Scientist: The target is a bacterial DUF6922 domain-containing protein: MRKNKLPEFLKKYFWDVDFEKIDEEKGALFIIHRFLDRGNDKAIRWMWRTYSKNLISEVITKRRGFSPKTANFWADLLNIDKRKVVCLQTPYLKMRQMHWPY

The starting binder is a nanobody: EVQLVESGGGVVQPGGSLRLSCAASGSTSDVFFMAWYRQAPGKQRELVALISSNGFRYSADSVKGRFTISRVNAKDTVYLQMNSLRPEDTALYYCYMLRGGSTPNREYWGQGTLVTVSS

The two are predicted to dock like this:
Amino acid sequence: MRKNKLPEFLKKYFWDVDFEKIDEEKGALFIIHRFLDRGNDKAIRWMWRTYSKNLISEVITKRRGFSPKTANFWADLLNIDKRKVVCLQTPYLKMRQMHWPY
Amino acid sequence: EVQLVESGGGVVQPGGSLRLSCAASGSTSDVFFMAWYRQAPGKQRELVALISSNGFRYSADSVKGRFTISRVNAKDTVYLQMNSLRPEDTALYYCYMLRGGSTPNREYWGQGTLVTVSS
């Protein structure tokens, strides 16, 4: 593996950016978010090997854009207080429709 | 530093049952979750079931209702109870452990135990 460059088998997850320019370290939060949302088992195991549990937990807790089902699954697996998970907060659940805030 | 030893595989008729066990040796203080994976000939390895350190359980849709993961004795031994077995469940079954930590997380794999479902 070349330093900070993602392995080629992950390219399919980054159709919307220039894959060759993605930096494993600088892009960590973006990469983790993508795999928690869309990764298969192989991508998620790569994520586990590459990033700490704490960094992965931060993404689930603080970022928007996860469905309630996805957020709930990862919060259970990571043993995260669901009251701290943005995508599981009452205003989001009342609407039942997630709007990306950007 | 951690070794996983599976047992309980064998040959069973369709509709039968087997119980797989996985014993972990070595340091198990930071176990994030343990899981069972399987790999059939010519197929990719797939997650079957997992159990987290706090008791959260997940099973793949293909085995939901038929397979149950459980833990005994302080989280260092896990079982997979396999009921209503089908020919498509034939595979090499692997125990898996993910240890959590600050960096990096550590993965461990057993050598596998073979399950054959045939008449």

How does it sit on the target?

Colleague: Every structure here is a model, and every binding outcome is predicted from those models rather than measured. Numbering is sequential along each chain, with no antibody scheme.

The binder's Phe32 and Phe33 in CDR1 and Leu50, Phe56 and Tyr58 in CDR2 cover a patch around target Phe73 and Leu77. In CDR3, Leu98 and Asn105 meet target Trp48, while Glu107 forms salt bridges with target Arg45 and Arg49. From the framework, Tyr37 hydrogen-bonds to target Asp41 and Trp109 rests on target Arg45. Each round builds on the best design so far, the template.

Scientist: The first round is T103V. Binder Thr103 only grazes target Ser52. What happens?

Colleague: It is predicted to destabilize the complex, so the template stays. The variant has no reliable placement on the target. Valine removes a hydroxyl, but so faint a contact does not explain the result.

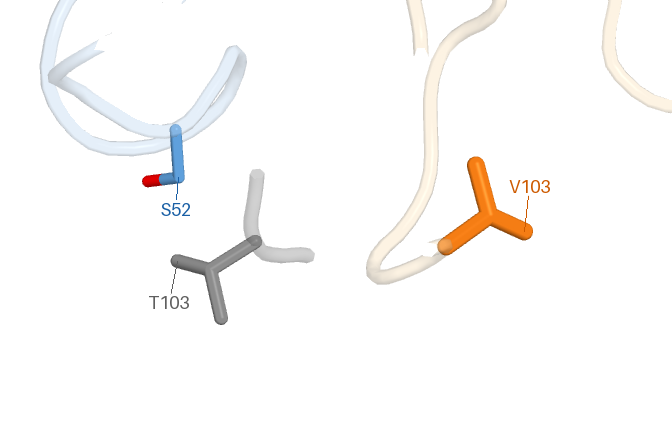
T103V overlaid on the template's pose near target Ser52, with the old side chain gray, the new one orange and the target blue. The close-ups each come from a single predicted structure, whose polar contacts are dashed; the text counts only contacts that most of the models share.

Scientist: What about F32W? Binder Phe32 lies against target Trp48, Lys53, Leu77 and Leu78.

Colleague: By the model, that variant is less likely to bind. Tryptophan keeps those contacts except Leu77, and binder Asn105 loses its hydrogen bond to the backbone of target Tyr51. The larger ring may unsettle its neighbors.

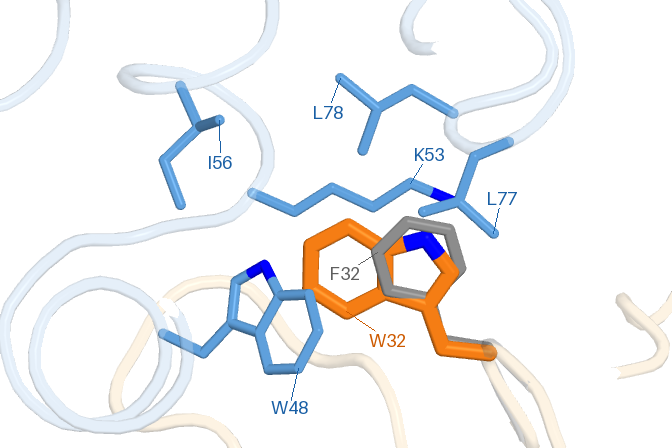
F32W among target Trp48, Lys53, Ile56, Leu77 and Leu78.

Scientist: And P104R, where the CDR3 proline just brushes target Arg49?

Colleague: This substitution is predicted to stabilize the complex and enters the template. Arginine also only brushes Arg49, and binder Asn105 stops packing against target Trp48, so the contacts do not explain the gain. Removing proline might let the loop relax.

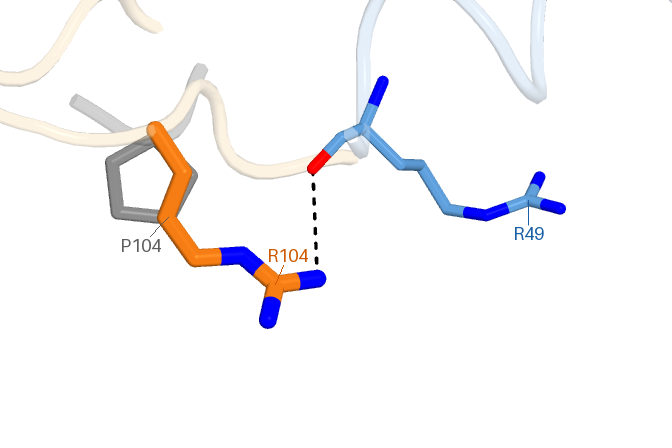
P104R beside target Arg49.

Scientist: Next is E107D. In this template, binder Glu107 lies against target Arg49 and forms a salt bridge with it.

Colleague: Predicted stability is about the same, and the template keeps glutamate. Aspartate preserves both the packing and the salt bridge, suggesting that charge matters more here than reach.

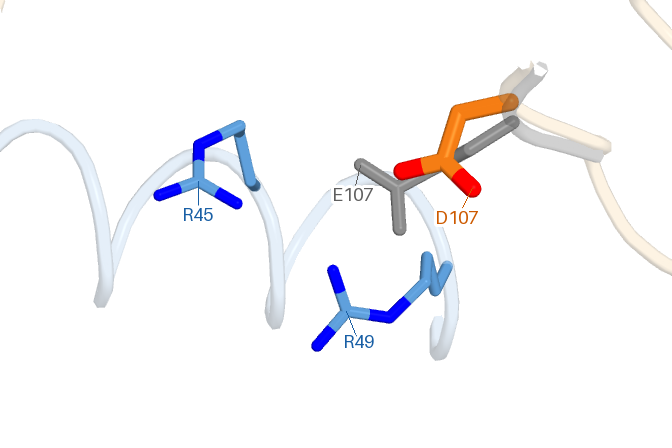
E107D with target Arg45 and Arg49.

Scientist: How does F33I+S52K fare? Binder Phe33 rests on target Trp48 and Leu77, and the binder's own Ser52 scarcely reaches that leucine.

Colleague: The pair is predicted to destabilize the complex severely, and the model finds no dependable pose. Losing an aromatic ring could be costly, as could placing a long, charged chain beside a hydrophobic patch. This round cannot separate the two.

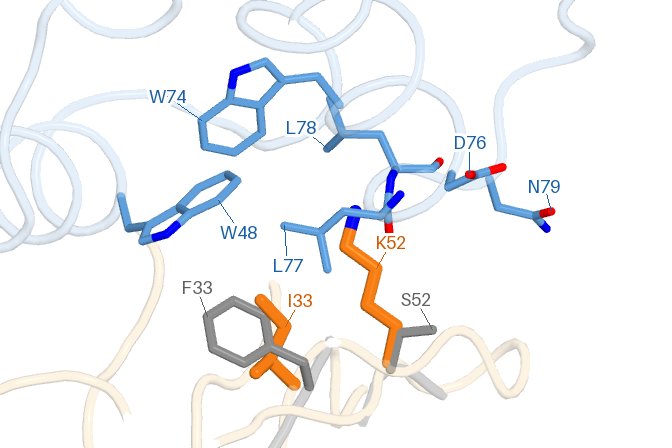
F33I+S52K overlaid on the template's pose, near target Trp48, Asp76 and Leu77.

Scientist: L98F changes the CDR3 leucine that sits against target Trp48. What follows?

Colleague: Binding becomes far less likely, by the model, so leucine stays. Phenylalanine still contacts Trp48, which leaves no obvious explanation. Perhaps the rigid ring fits poorly in a space suited to leucine.

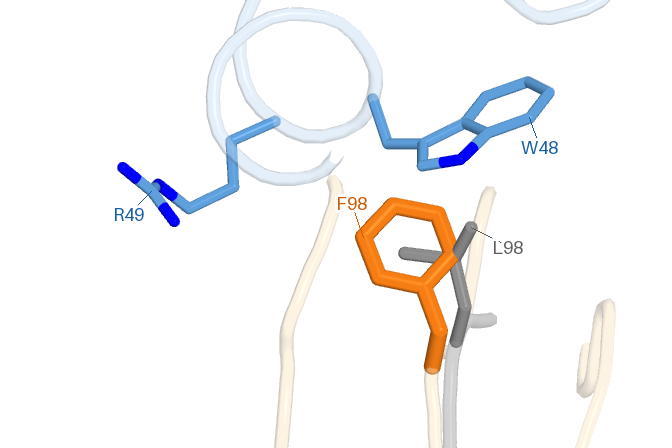
L98F beside target Trp48 and Arg49.

Scientist: What does L50N do? Binder Leu50 leans on target Leu77.

Colleague: It is predicted to destabilize the complex and is dropped. Asparagine hardly reaches Leu77. Binder Ser52 now packs there, but binder Phe32 loses that contact, and binder Tyr96 comes away from target Arg45. A polar amide is probably a poor partner for the target's leucine.

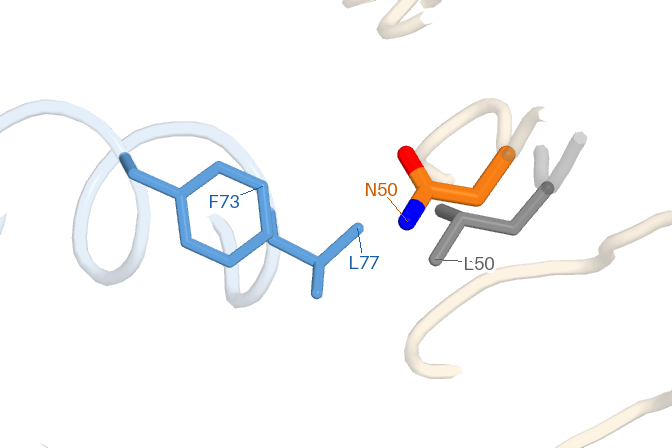
L50N with target Phe73 and Leu77.

Scientist: Then N54S+Y96Q. Binder Asn54 touches and hydrogen-bonds to target Asn79, while binder Tyr96 lies along target Arg45.

Colleague: The model makes this variant less likely to bind than the template. Serine still touches Asn79 but loses the hydrogen bond, and glutamine only skims target Arg45. Binder Asn105 regains its packing on target Trp48, while the binder's own Arg45 approaches target Arg45. The lost bond, thinner packing and charge repulsion could each contribute.

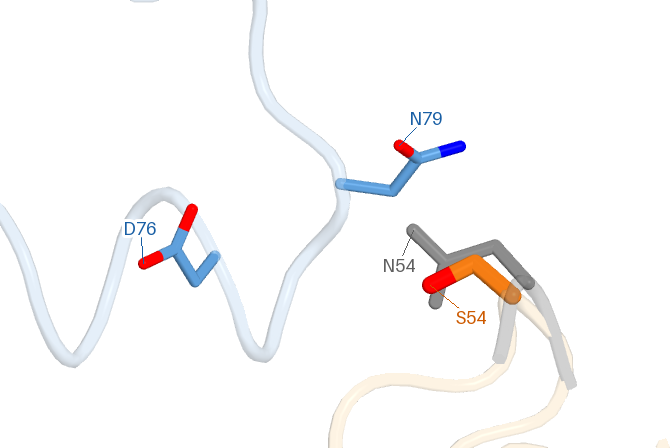
N54S with target Asp76 and Asn79.

Scientist: And F56L? Binder Phe56 spans target Phe73, Asp76 and Leu77.

Colleague: The prediction is a less stable complex, so phenylalanine remains. Leucine reaches the same residues, but packing is lost between binder Phe32 and target Leu77, binder Asn54 and target Asn79, and binder Tyr58 and target Phe73. The ring seems to help seat the surrounding side chains.

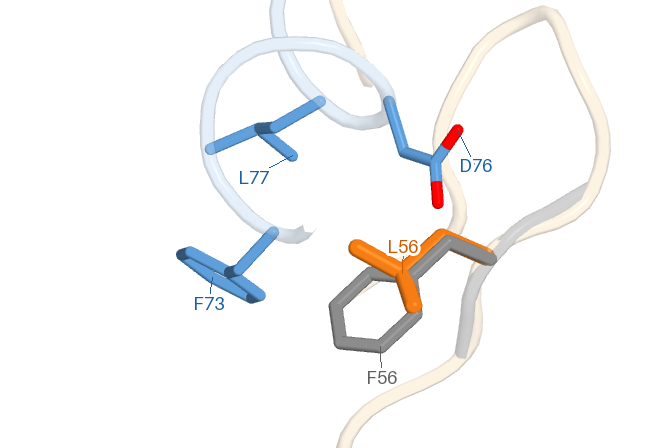
F56L with target Phe73, Asp76 and Leu77, the template overlaid on the variant's pose.

Scientist: T103V comes up again, now beside binder Arg104. The threonine still makes only glancing contact with target Ser52.

Colleague: This time the variant is about as likely to bind as the template, by the model, and is not adopted. Valine touches Ser52 just as lightly. The effect of a substitution appears to depend on the loop around it.

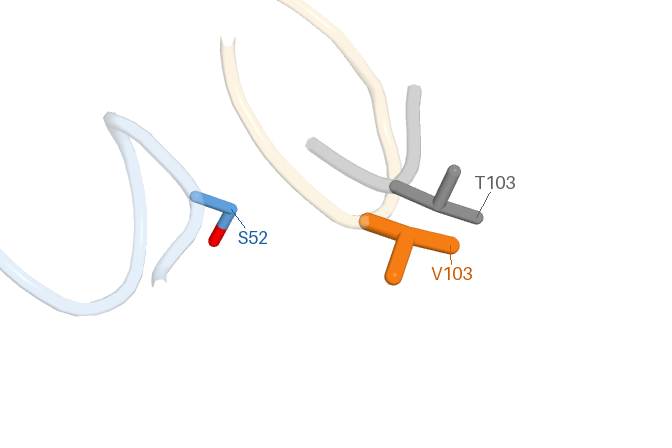
T103V beside target Ser52.

Scientist: What about F32W+F56L together? Binder Phe32 contacts target Trp48, Lys53, Leu77 and Leu78, and binder Phe56 covers target Phe73, Asp76 and Leu77.

Colleague: Together they are predicted to destabilize the complex greatly. Of those target residues, tryptophan retains only Lys53 and Leu78, and leucine only Asp76. Each substitution is unfavorable alone, and combined they probably give up too much of the hydrophobic patch, with neither reaching Leu77.

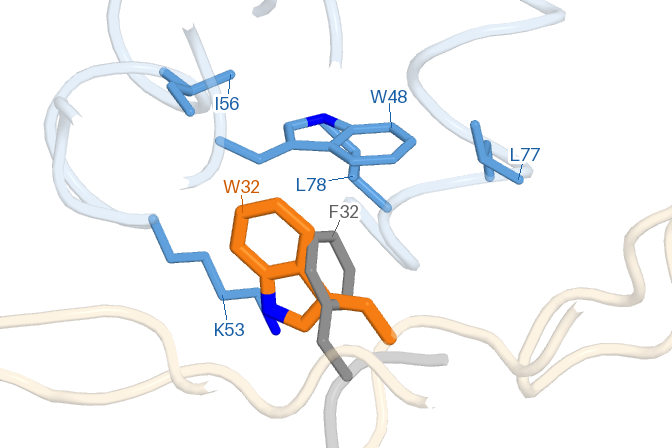
F32W with target Trp48, Lys53, Ile56, Leu77 and Leu78.

Scientist: F32L+N105V changes that same phenylalanine along with binder Asn105, which hydrogen-bonds to the backbone of target Trp48 and Tyr51.

Colleague: That design is less likely to bind, by the model, and the template stands. Leucine contacts only target Lys53, and valine just grazes target Trp48 and Lys53. Valine's side chain cannot form hydrogen bonds, a plausible cost, though neither substitution is isolated here.

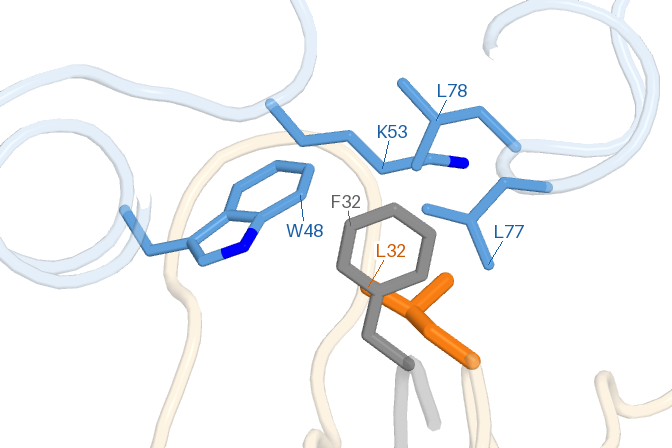
F32L among target Trp48, Lys53, Leu77 and Leu78.

Scientist: Y96E puts an acid where the binder's tyrosine rests against target Arg45. How does it fare?

Colleague: It is predicted to destabilize the complex sharply, so tyrosine stays. Glutamate does form a salt bridge with target Arg45, and binder Asn105 gains packing and a backbone hydrogen bond with target Trp48. However, binder Arg45 again nears target Arg45, and binder Phe32 loses target Leu77 and Leu78. Both replacements of Tyr96 bring the arginines together, so its ring may act as a spacer.

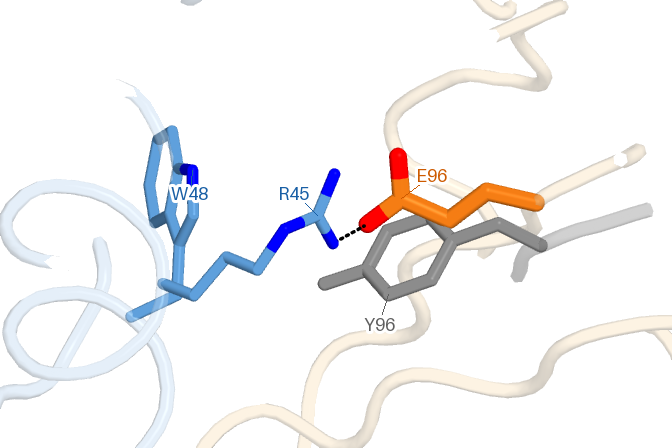
Y96E with target Arg45 and Trp48.

Scientist: And S52L, at the binder serine that lightly touches target Leu77?

Colleague: By the model, the variant is far less likely to bind, and it is set aside. Its placement is too uncertain to read contacts from. Lysine here is also part of an unfavorable pair, so the position may lack room for a large side chain.

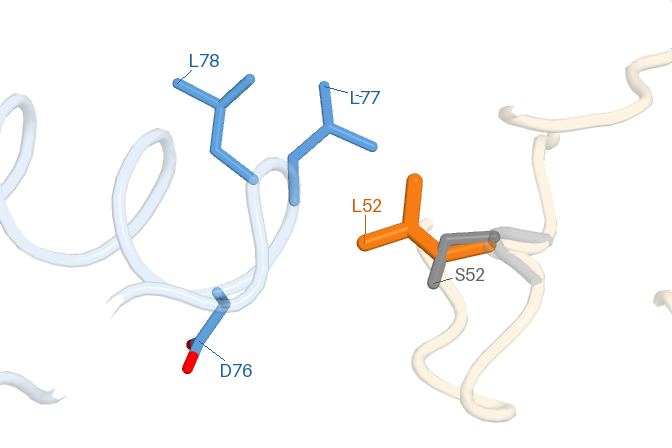
S52L overlaid on the template's pose, near target Asp76, Leu77 and Leu78.

Scientist: Next is Y58F+G100S. Binder Tyr58 sits against target Phe73, and binder Gly100 has no consistent target contact.

Colleague: The pair is predicted to stabilize the complex, and both join P104R in the template. Phenylalanine keeps the Phe73 contact, serine now meets target Lys53, and the backbones of binder Asn105 and target Trp48 gain a hydrogen bond. The tyrosine hydroxyl looks dispensable and CDR3 may sit better, but neither substitution can be credited alone.

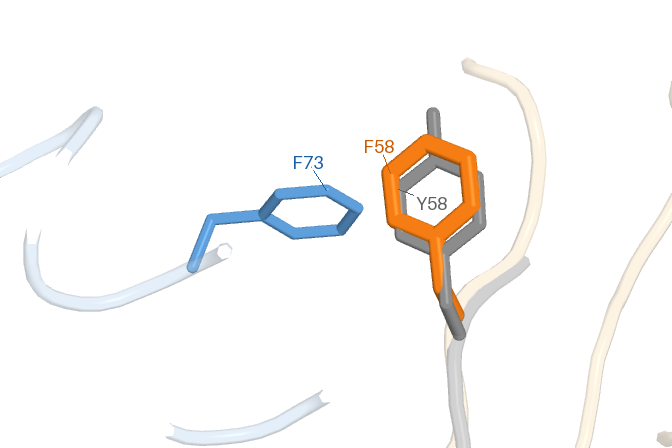
Y58F beside target Phe73.

Scientist: What happens with F32I? Binder Phe32 still lies against target Trp48, Lys53, Leu77 and Leu78.

Colleague: Binding becomes more likely, by the model, and isoleucine is carried forward. Of those residues it touches only Lys53, so the contacts do not explain the gain. Its compact, beta-branched shape may suit CDR1. Leucine makes the same contact in an unfavorable variant, but that one also carries N105V.

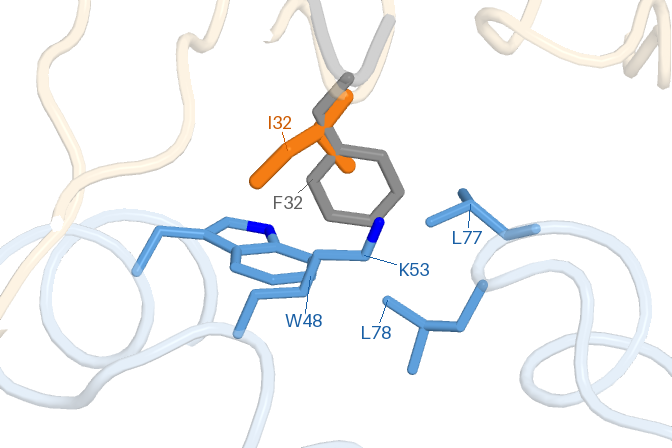
F32I among target Trp48, Lys53, Leu77 and Leu78.

Scientist: How about N105Y+E107R? Binder Asn105 rests on target Trp48 and hydrogen-bonds to the target backbone there and at Tyr51, while binder Glu107 pairs with target Arg49.

Colleague: A large destabilization is predicted, and the template holds. Tyrosine lies against target Trp48, Lys53 and Ile56 without those hydrogen bonds. Arginine contacts target Trp48 and Arg49, putting like charges where the salt bridge was. Binder Ser100, Gly101 and Thr103 gain hydrogen bonds to target Lys53, but binder Ile32, Phe33 and Asn54 each lose some packing. Repulsion and the lost backbone anchoring are both plausible causes.

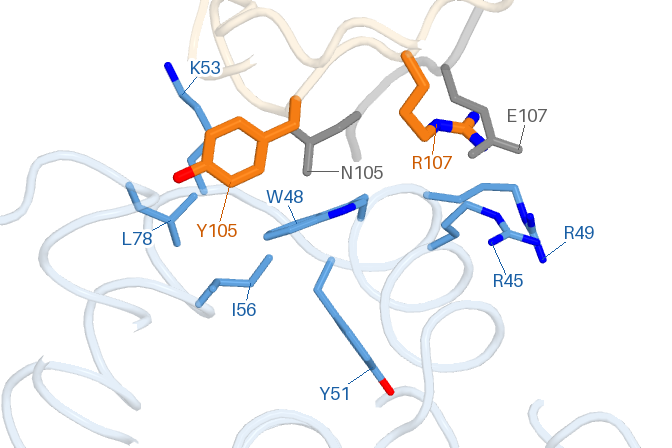
N105Y+E107R with target Trp48, Arg49, Tyr51, Lys53 and Ile56.

Scientist: And S52G? Binder Ser52 now skims target Asp76 and Leu77.

Colleague: Predicted stability hardly changes, so serine stays. Glycine brushes Leu77, and binder Asn54 gains a hydrogen bond to the backbone of target Asp76. Binder Thr103 and Asn105 lose their backbone-to-backbone bonds with target Ser52 and Trp48, and binder Arg104 stops packing against target Arg49. These shifts may offset one another, and smallness seems to be the main requirement here.

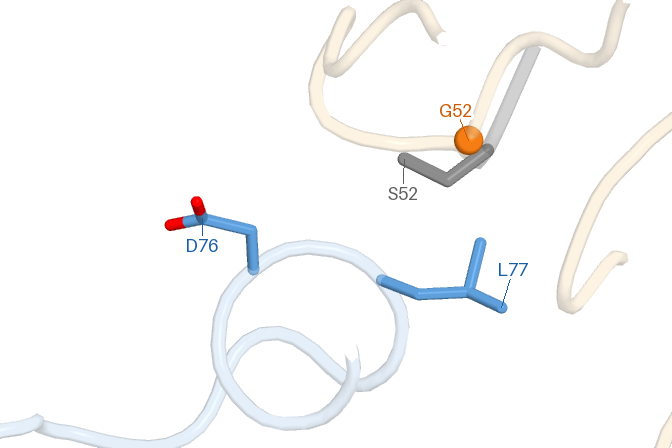
S52G beside target Asp76 and Leu77.

Scientist: What does N105H do? Binder Asn105 still packs against target Trp48 and hydrogen-bonds to the backbone of target Trp48 and Tyr51.

Colleague: It leaves the nanobody far less likely to bind, by the model. Histidine contacts target Trp48, Ser52 and Lys53 and bonds to the target backbone at Tyr51 and Lys53. Hydrogen bonding to Trp48 disappears, as does the backbone bond between binder Thr103 and target Ser52. Asparagine's small amide probably provides a geometry that another polar group does not reproduce.

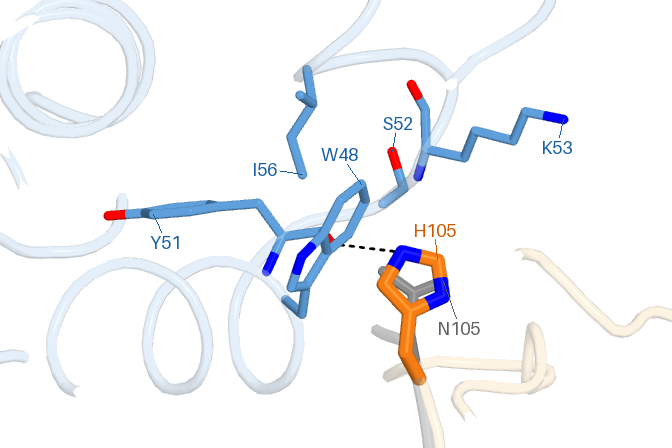
N105H with target Trp48, Tyr51, Ser52, Lys53 and Ile56.

Scientist: Which design comes out best overall?

Colleague: The one carrying F32I+Y58F+G100S+P104R. By the model, it is far more likely to bind than the starting design, and its interface is predicted with confidence.

Its sequence is: EVQLVESGGGVVQPGGSLRLSCAASGSTSDVIFMAWYRQAPGKQRELVALISSNGFRFSADSVKGRFTISRVNAKDTVYLQMNSLRPEDTALYYCYMLRSGSTRNREYWGQGTLVTVSS

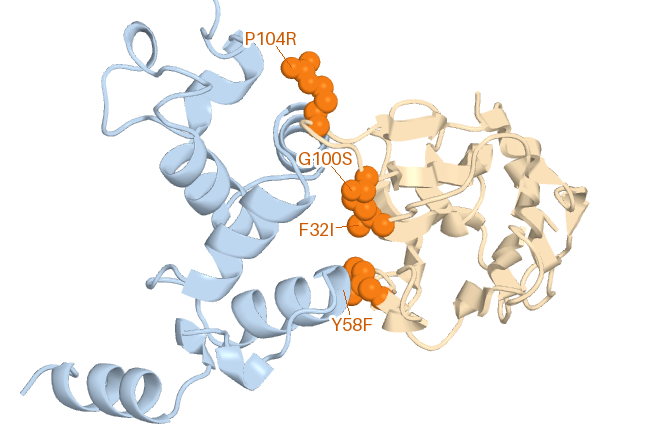
The whole final complex, with the target pale blue, the binder pale orange and the side chains that differ from the start as orange spheres.

Scientist: So what does this target want from a binder?

Colleague: The predictions favor hydrophobic cover over target Phe73 and Leu77, supplied by binder Phe33, Leu50, Phe56 and Phe58. Around target Trp48, they favor leucine at binder position 98 and asparagine at 105 to bond with the target backbone. Target Arg45 is best served by tyrosine at binder position 96, and target Arg49 by either acid at binder position 107. Binder Asn54, Tyr37 and Trp109 keep their contacts in the final design, though none is varied alone.

Elsewhere on the binder, the predictions favor isoleucine at 32, arginine over proline at 104, serine at 100 together with Phe58, and serine or glycine at 52. They argue against extra bulk at 32, 52, 98 or 105, a polar amide at 50, losing the ring at 56 or 96, and probably a positive charge at 107. A new salt bridge or hydrogen bond does not ensure a predicted gain when the surrounding interface shifts with it.